# Nanobody swaps against the ribosomal processing protease Prp

The target is the ribosomal processing cysteine protease Prp from Eubacteriaceae.

Target sequence: MITCNFQREDGMIKSLVVNGHSGYDDIGKDIVCAAVSTLTISAINGLLEYVKLEFYYKVNEDGFLEFRIPEIYDDKQFTKAKAILETLYLGLKSIEKEYESYVKVVG

Starting nanobody, numbered sequentially along the chain: QVQLQESGGGLVQAGGSLRLSCKASGIIFSGLDLTWYRQAPGKERELVALITPNGFTRTVDSVKGRFTISRDNVQNTVYLEMNNLKPEDTAVYYCNAINLMRMRSYWGQGTQVTVSS

Predicted complex (target, then binder):
Amino acid sequence: MITCNFQREDGMIKSLVVNGHSGYDDIGKDIVCAAVSTLTISAINGLLEYVKLEFYYKVNEDGFLEFRIPEIYDDKQFTKAKAILETLYLGLKSIEKEYESYVKVVG
Amino acid sequence: QVQLQESGGGLVQAGGSLRLSCKASGIIFSGLDLTWYRQAPGKERELVALITPNGFTRTVDSVKGRFTISRDNVQNTVYLEMNNLKPEDTAVYYCNAINLMRMRSYWGQGTQVTVSS
Repeated sequence: MITCNFQREDGMIKSLVVNGHSGYDDIGKDIVCAAVSTLTISAINGLLEYVKLEFYYKVNEDGFLEFRIPEIYDDKQFTKAKAILETLYLGLKSIEKEYESYVKVVG
Repeated sequence: QVQLQESGGGLVQAGGSLRLSCKASGIIFSGLDLTWYRQAPGKERELVALITPNGFTRTVDSVKGRFTISRDNVQNTVYLEMNNLKPEDTAVYYCNAINLMRMRSYWGQGTQVTVSS
């Protein structure tokens, strides 16, 4: 099962931990893995390249990845980051709804 | 089978330079984020640098201005140019890529970098 654990502070998404290492690759899981990883990496790269936030993601040996964004003081950066992060959340929730046995979104 | 092979490590004096390479087989790098990590004895593996498919790069503050990540998608290779090396840069360096279809990280076996004072 893939677990997407969001943490929020004052309604703003601040971090995500994605754990999904199973040791088991079914045709169904490959499709779900592709969807989750593509959405997550695209969101991260949008935050890095487009919003220009100063942060990094880490790849876990036992999971997939995690990141935490910094405090954002610029209103335009905040609005852009919020849009990207909330879009990621909504996309992962849609995948969870379709693949309840394979994906769980928390937070 | 996916294989990542690092090379270019070795023993170097403080202030010296090394260029690490990581060549892949069984996976195509061109659409993927690529990263370098390092692990010093008794410490956790830490990110050093990343490069996106579009060529955007980010390096950690401790090596900023000294290390440069780059990629050659034709050669299916990622590089880490290390300049002005310091004893604290001593570690095993690993390249990493993510297989999007399997949501898994692939690691090389690592290459030792030793910086003497």

All structures and binding effects here are model predictions, and experiments might show something different.

## Trial 1: arginine 58 to phenylalanine, leucine 100 to threonine

This pair is predicted to bind far more weakly than the starting design, which remains the running best. In CDR2, Arg58 forms a salt bridge with target Glu54 and hydrogen bonds to the backbone of target Leu53, and phenylalanine can do neither. In CDR3, Leu100 lies against target Ser37. The variant has no reliable pose, so its contacts cannot be compared.

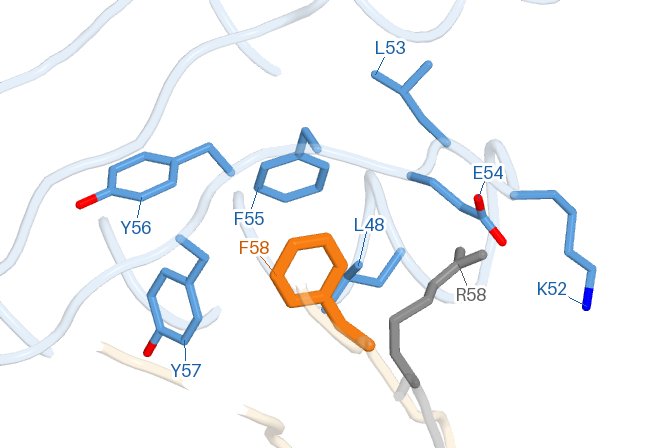
Arginine 58 to phenylalanine near target Leu53 and Glu54, with the old side chain gray, the new one orange and target residues blue. Each close-up shows one of several predicted models, with close polar atoms joined by dashes; the text goes by what most predictions agree on, which may be fewer bonds.

## Trial 2: proline 53 to histidine, leucine 100 to valine

Predicted affinity falls with these swaps. Binder position 53, in CDR2, only grazes target Asn45 either way. Val100 touches target Ile41 but lacks the leucine's backbone hydrogen bond to target Ala34. Hydrogen bonds from the binder to target Asn45 and Val59 also disappear, and these losses may outweigh new CDR3 contacts.

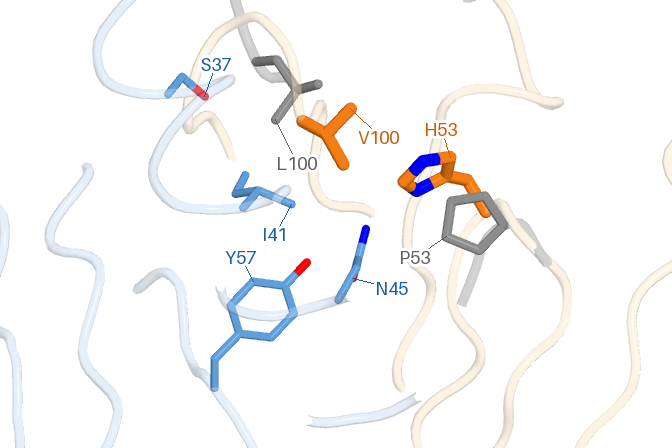
Leucine 100 to valine and proline 53 to histidine near target Ser37, Ile41 and Asn45, with the old binder laid onto the new pose.

## Trial 3: proline 53 to leucine, methionine 103 to valine

The variant is inferior by the score. Leu53 hardly reaches the target. In CDR3, Met103 spreads across target Ile2, Val18, Cys33, Val36, Ser37 and Phe64, whereas valine reaches only Cys33 and Ser37. The shorter side chain probably leaves this largely hydrophobic patch underfilled, despite a new backbone hydrogen bond to target Ser37.

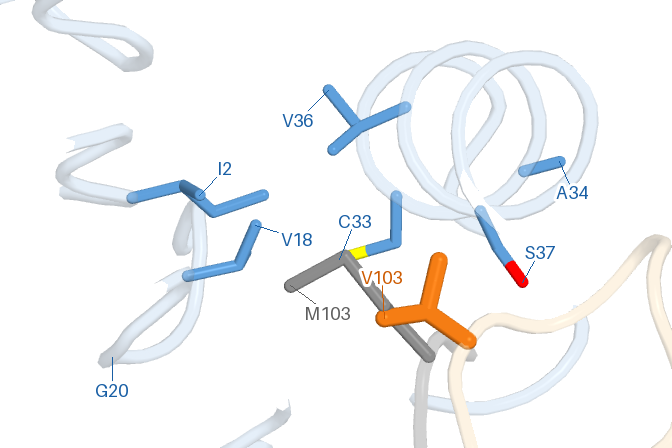
Methionine 103 to valine among target Ile2, Val18, Cys33 and Ser37.

## Trial 4: threonine 52 to asparagine, methionine 103 to arginine

This design is predicted to bind more tightly and becomes the running best. In CDR2, Asn52 keeps the threonine's hydrogen bond to target Glu49 and now rests on target Leu48. Arg103 lies along target Val18, Asn19, Gly63 and Leu65 and hydrogen bonds to the backbone of target Gly20 and Gly63. Arginine plausibly suits this site because its long stem can pack while its tip donates to backbone carbonyls.

The pose shifts as well. The binder's Asn54 gains a hydrogen bond to target Glu49, while its Asp33 and Tyr37 lose theirs to target Asn45 and Val59. Neither swap can take the credit alone.

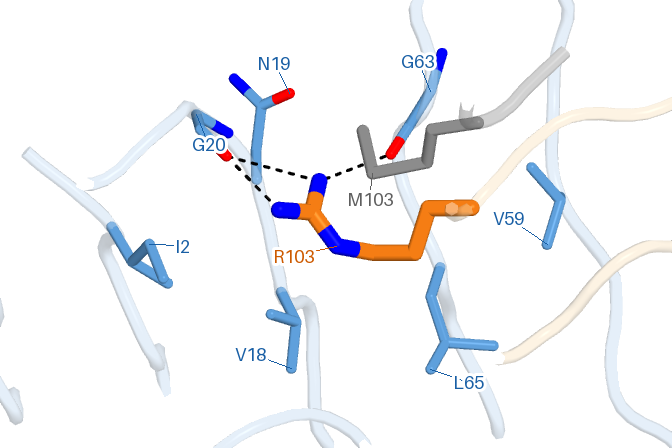
Methionine 103 to arginine near target Val18, Gly20, Gly63 and Leu65, with the old binder laid onto the new pose.

## Trial 5: methionine 101 to tyrosine, serine 105 to tryptophan

These CDR3 swaps are computed to be strongly unfavorable. In the running best, Met101 leans on target Ile41, and Ser105 hydrogen bonds to the backbone of target Val59. No dependable pose emerges for the variant, perhaps because large rings crowd sites that hold a flexible chain and a small hydroxyl.

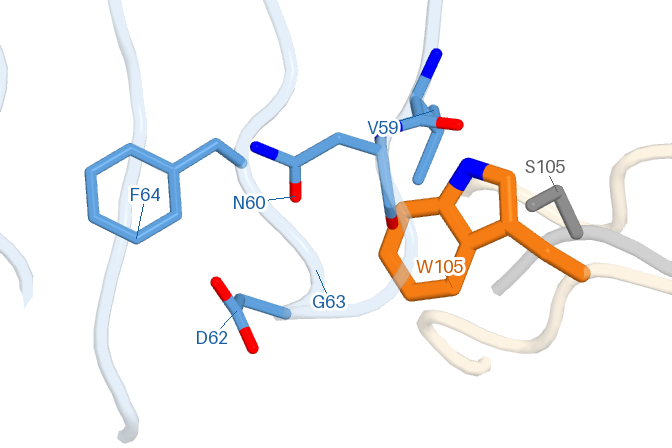
Serine 105 to tryptophan near target Val59 and Asn60, with the variant laid onto the earlier pose.

## Trial 6: threonine 59 to aspartate, isoleucine 98 to phenylalanine

Predicted affinity falls sharply. Thr59 in CDR2 bonds through its backbone to target Tyr56, and Ile98 in CDR3 sits against target Val59. Aspartate adds negative charge near an acidic stretch of the target, and phenylalanine adds bulk. Either could interfere, but the new pose is too uncertain to tell.

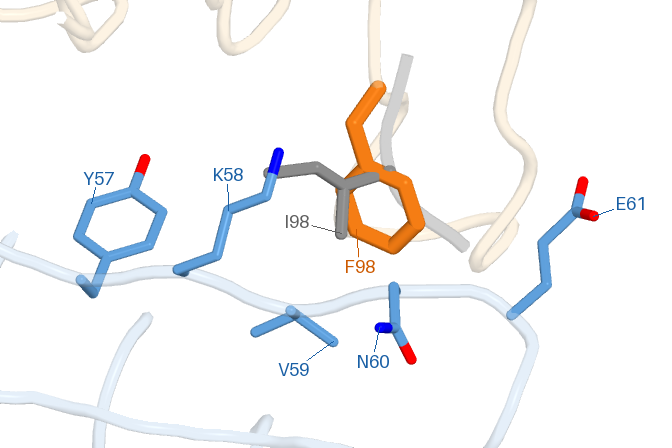
Isoleucine 98 to phenylalanine beside target Tyr57, Lys58 and Val59.

## Trial 7: leucine 50 to proline, threonine 59 to serine

Together, these CDR2 swaps are predicted to be very harmful, and the binder finds no convincing pose. Leu50 normally rests on target Tyr57. Proline shortens that side chain and removes a backbone hydrogen bond donor, which may distort the binder's strand. Serine could in principle keep Thr59's backbone bond to target Tyr56.

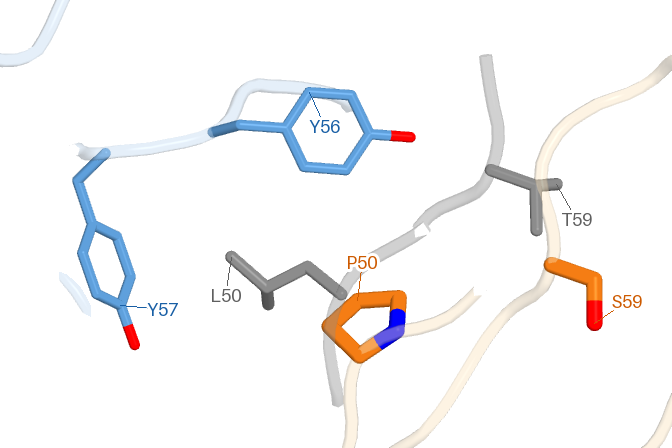
Leucine 50 to proline and threonine 59 to serine beside target Tyr56 and Tyr57.

## Trial 8: asparagine 52 to threonine, arginine 102 to leucine

The variant is predicted to bind more weakly than the running best. Thr52 still hydrogen bonds to target Glu49 but leaves target Leu48. The binder also loses Asn54's packing on target Glu49 and Arg58's bond to the target Leu48 backbone. Position 102 in CDR3 only skims the target as either residue, so a looser CDR2 seems the likelier cause.

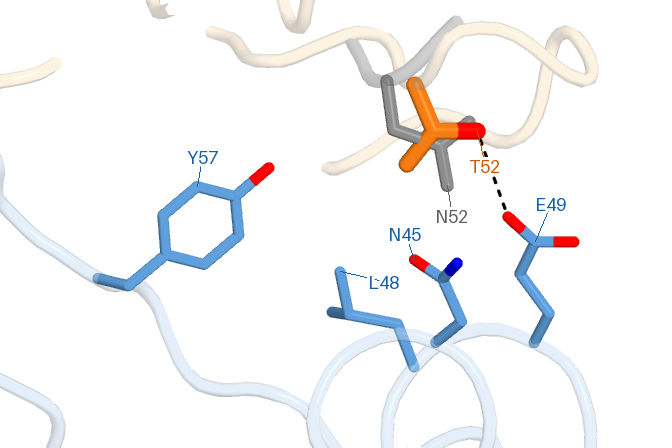
Asparagine 52 to threonine beside target Asn45, Leu48 and Glu49.

## Trial 9: proline 53 to threonine, arginine 58 to asparagine

This pair is superior by the score and is carried forward as the running best. Binder position 53 makes no lasting contact before or after. Asn58 gives up the arginine's salt bridge to target Glu54 and its bonds to the backbone of target Leu48, Lys52 and Leu53. It still packs on target Glu54 and Tyr56, and now hydrogen bonds to the backbone of target Phe55.

Elsewhere, the binder's Val60 gains a backbone bond to target Tyr56 and its Leu100 reaches target Ile44, although its Asp61 comes close to the like charge of target Glu54. A compact amide may let the binder settle more snugly against this loop, but Thr53 could also contribute by changing the shape of CDR2.

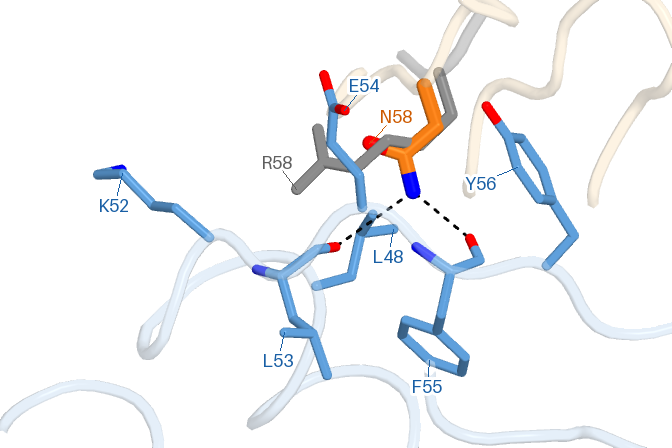
Arginine 58 to asparagine along target Glu54, Phe55 and Tyr56.

## Trial 10: leucine 100 to phenylalanine, serine 105 to leucine

Predicted affinity falls steeply against the new running best, and no reliable pose remains. Leu100 nestles among target Ile41, Ile44, Tyr57 and Leu65, a hydrophobic pocket that may not accommodate a rigid ring. Leucine at binder position 105 lacks the hydroxyl that serine offers to the backbone of target Val59.

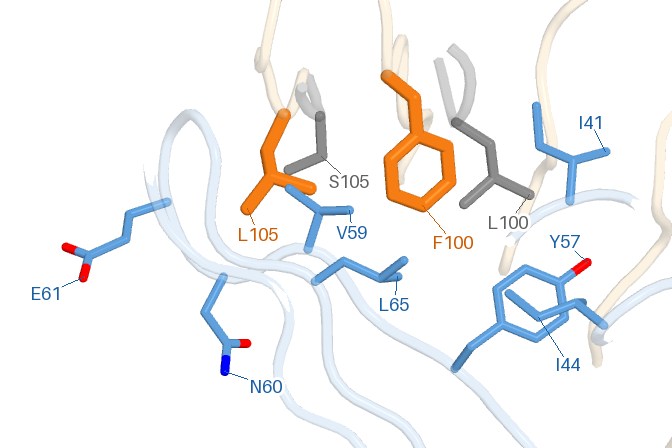
Leucine 100 to phenylalanine and serine 105 to leucine near target Ile41, Ile44, Val59 and Leu65, with the variant laid onto the earlier pose.

## Trial 11: phenylalanine 56 to tyrosine, arginine 102 to tyrosine

The two tyrosines are computed to be highly unfavorable. Phe56 in CDR2 covers target Leu48 and Glu49, while Arg102 only brushes the target's His21, Ile27 and Gly28. The variant cannot be placed with confidence, and the earlier contacts do not explain so large a loss.

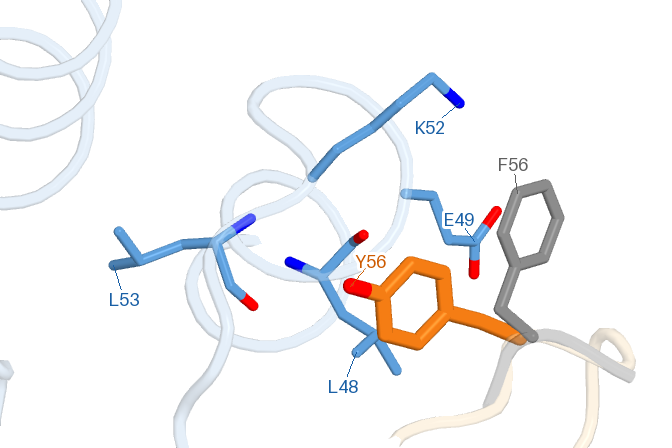
Phenylalanine 56 to tyrosine near target Leu48 and Glu49, with the variant laid onto the earlier pose.

## Trial 12: leucine 32 to valine, asparagine 52 to threonine

This design is predicted to bind much more weakly. Position 32 in CDR1 has no stable target contact in either form. Asn52 now hydrogen bonds to target Asn45 and Glu49 and packs on target Leu48, but threonine makes only glancing contact. The amide's longer reach appears to matter on this helix.

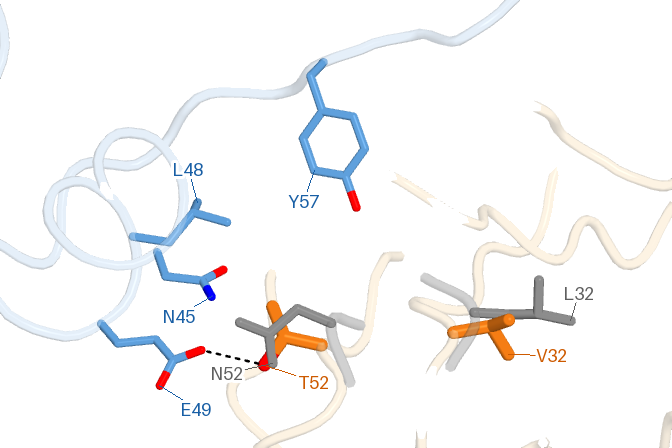
Asparagine 52 to threonine and leucine 32 to valine, with target Asn45, Leu48 and Glu49.

## Trial 13: asparagine 52 to threonine, arginine 102 to glutamate

The result is far inferior by the score. Thr52 holds target Glu49 but lets go of target Asn45 and Leu48, and the binder's Leu100 slips off target Ile44 and Leu65. Glu102 scarcely touches the target, though its charge may be unwelcome on an acidic protein. Threonine's return has accompanied a loss with each partner swap, which suggests a preference for Asn52.

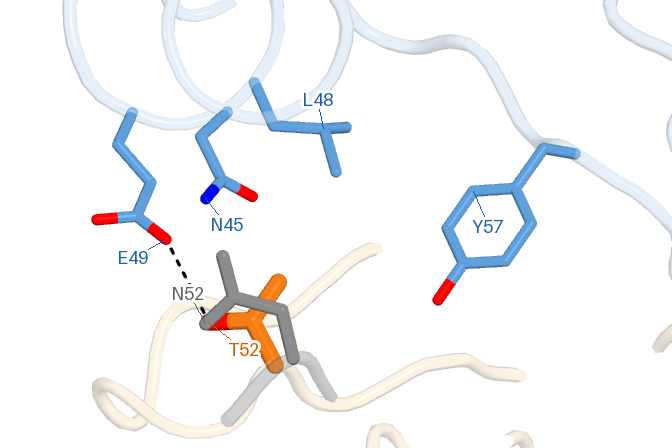
Asparagine 52 to threonine near target Asn45, Leu48, Glu49 and Tyr57.

## Trial 14: aspartate 33 to arginine, phenylalanine 56 to arginine

The added arginines are predicted to be severely harmful, leaving no trustworthy pose. Asp33 in CDR1 packs against and hydrogen bonds to target Tyr57, and arginine reverses its charge while adding length. Arg56 replaces the ring that covers target Leu48. Positive charge alone does not seem enough for this acidic target.

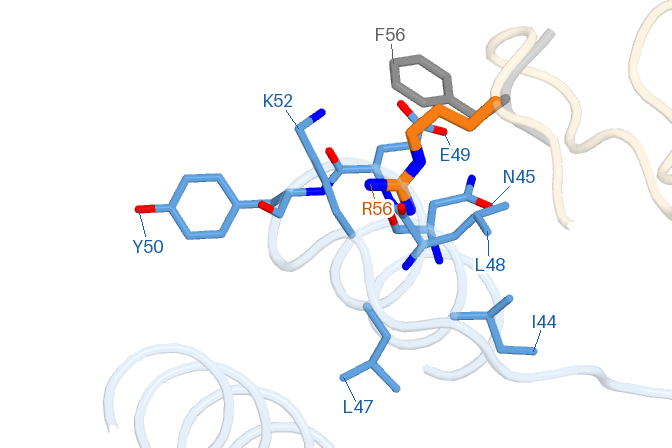
Phenylalanine 56 to arginine near target Leu48, Glu49 and Lys52, with the variant laid onto the earlier pose.

## Trial 15: phenylalanine 56 to tyrosine, arginine 104 to histidine

Predicted affinity falls by a wide margin. The binder's Tyr56 lies on target Phe55 and Tyr56, away from the phenylalanine's site on target Leu48 and Glu49. In CDR3, the shorter, mostly neutral His104 loses the arginine's salt bridge to target Asp62. The binder's Asn52, Asn54 and Met101 also lose packing on the target helix, suggesting a broadly loosened fit.

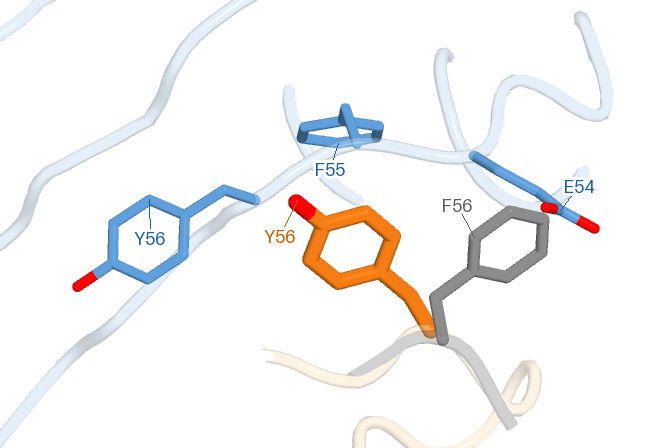
Phenylalanine 56 to tyrosine by target Glu54, Phe55 and Tyr56, with the old binder laid onto the new pose.

## Trial 16: leucine 50 to tyrosine, arginine 103 to valine

These swaps are computed to be very unfavorable and yield no credible pose. Tyrosine may be too bulky where Leu50 meets target Tyr57. Valine has neither Arg103's reach across target Val18 and Leu65 nor a side chain able to bond to the backbone of target Gly20 and Gly63.

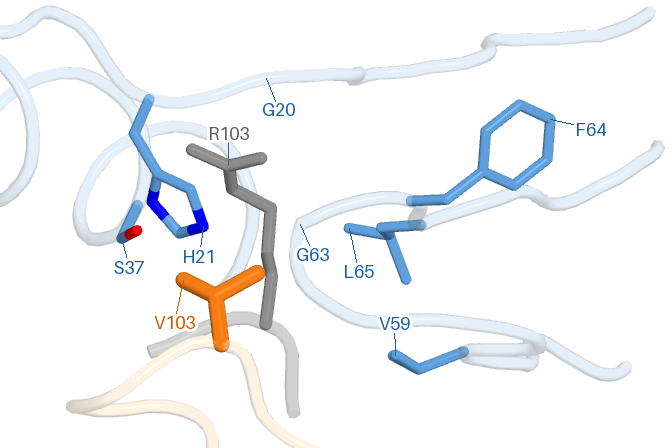
Arginine 103 to valine near target Gly20, Gly63 and Leu65, with the variant laid onto the earlier pose.

## Trial 17: phenylalanine 56 to isoleucine, arginine 103 to tyrosine

The variant is predicted to bind far more weakly. Ile56 keeps contact with target Leu48 and Glu49, but Tyr103 rests on target Ser37 and abandons all the arginine's contacts. The binder's Leu100 also leaves target Leu65, and its Arg104 loses the salt bridge to target Asp62. This points to a dislodged CDR3.

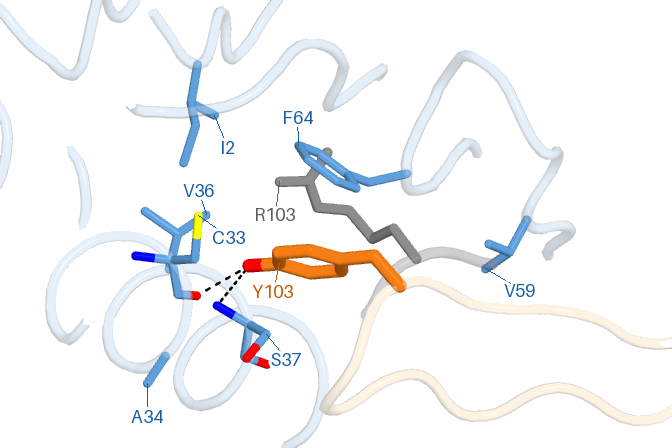
Arginine 103 to tyrosine near target Cys33, Ser37 and Phe64.

## Trial 18: asparagine 58 to isoleucine, arginine 103 to isoleucine

This pair is markedly inferior by the score and has no reliable pose. Both swaps remove polar side chains that bond to the target backbone, Asn58 at target Phe55 and Arg103 at target Gly20 and Gly63. Isoleucine cannot replace those bonds, which probably accounts for the loss.

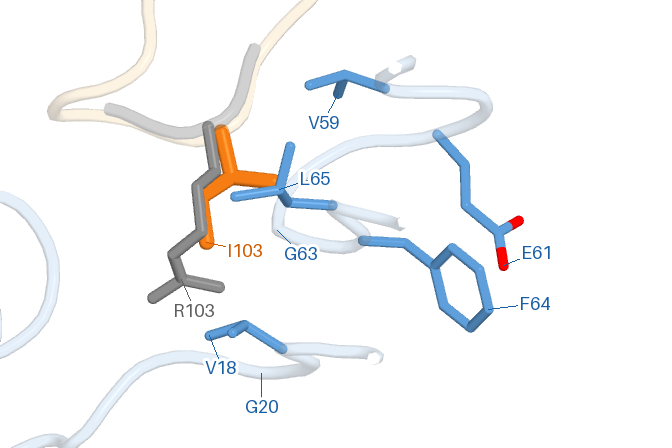
Arginine 103 to isoleucine near target Val18, Gly20, Gly63 and Leu65, with the variant laid onto the earlier pose.

## The resulting design and what Prp favors

The best design overall comes from trial 9 and carries Asn52, Thr53, Asn58 and Arg103. It is far superior to the start by the score, and its interface is predicted with confidence.

Final sequence: QVQLQESGGGLVQAGGSLRLSCKASGIIFSGLDLTWYRQAPGKERELVALINTNGFTNTVDSVKGRFTISRDNVQNTVYLEMNNLKPEDTAVYYCNAINLMRRRSYWGQGTQVTVSS

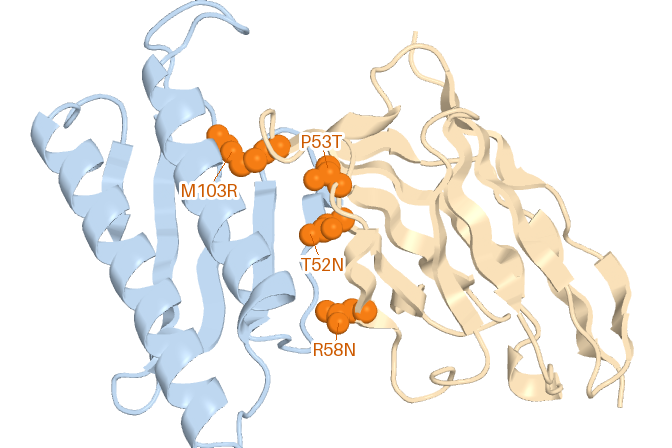
The whole final complex, with the target pale blue, the binder pale orange and side chains that differ from the start as orange spheres.

The predictions favor a binder that grips the target's helix and neighboring loop with CDR2, using compact amides. Binder Asn52 and Asn54 bond to target Glu49, with Asn52 also reaching target Asn45, while Phe56 covers target Leu48. Binder Asn58 meets the backbone of target Phe55, residues 59 and 60 bond through their backbone to target Tyr56, and Asp33 and Leu50 hold target Tyr57.

In CDR3, the predictions favor leucine at 100 for the pocket around target Ile41, Ile44 and Leu65, flanked by the aliphatic Ile98 and Met101. They favor arginine at 103 for the backbone of target Gly20 and Gly63, arginine at 104 for target Asp62, and a small hydroxyl at 105 for the backbone of target Val59.

They disfavor hydrophobic replacements for the binder's Asn58, Arg103 and Ser105, new aromatic bulk at 50, 98, 100 or 101, a return to Thr52, and every tested replacement of Leu100 or Phe56. Because all swaps come in pairs, these preferences are inferences, best supported where a position is tested with several different partners.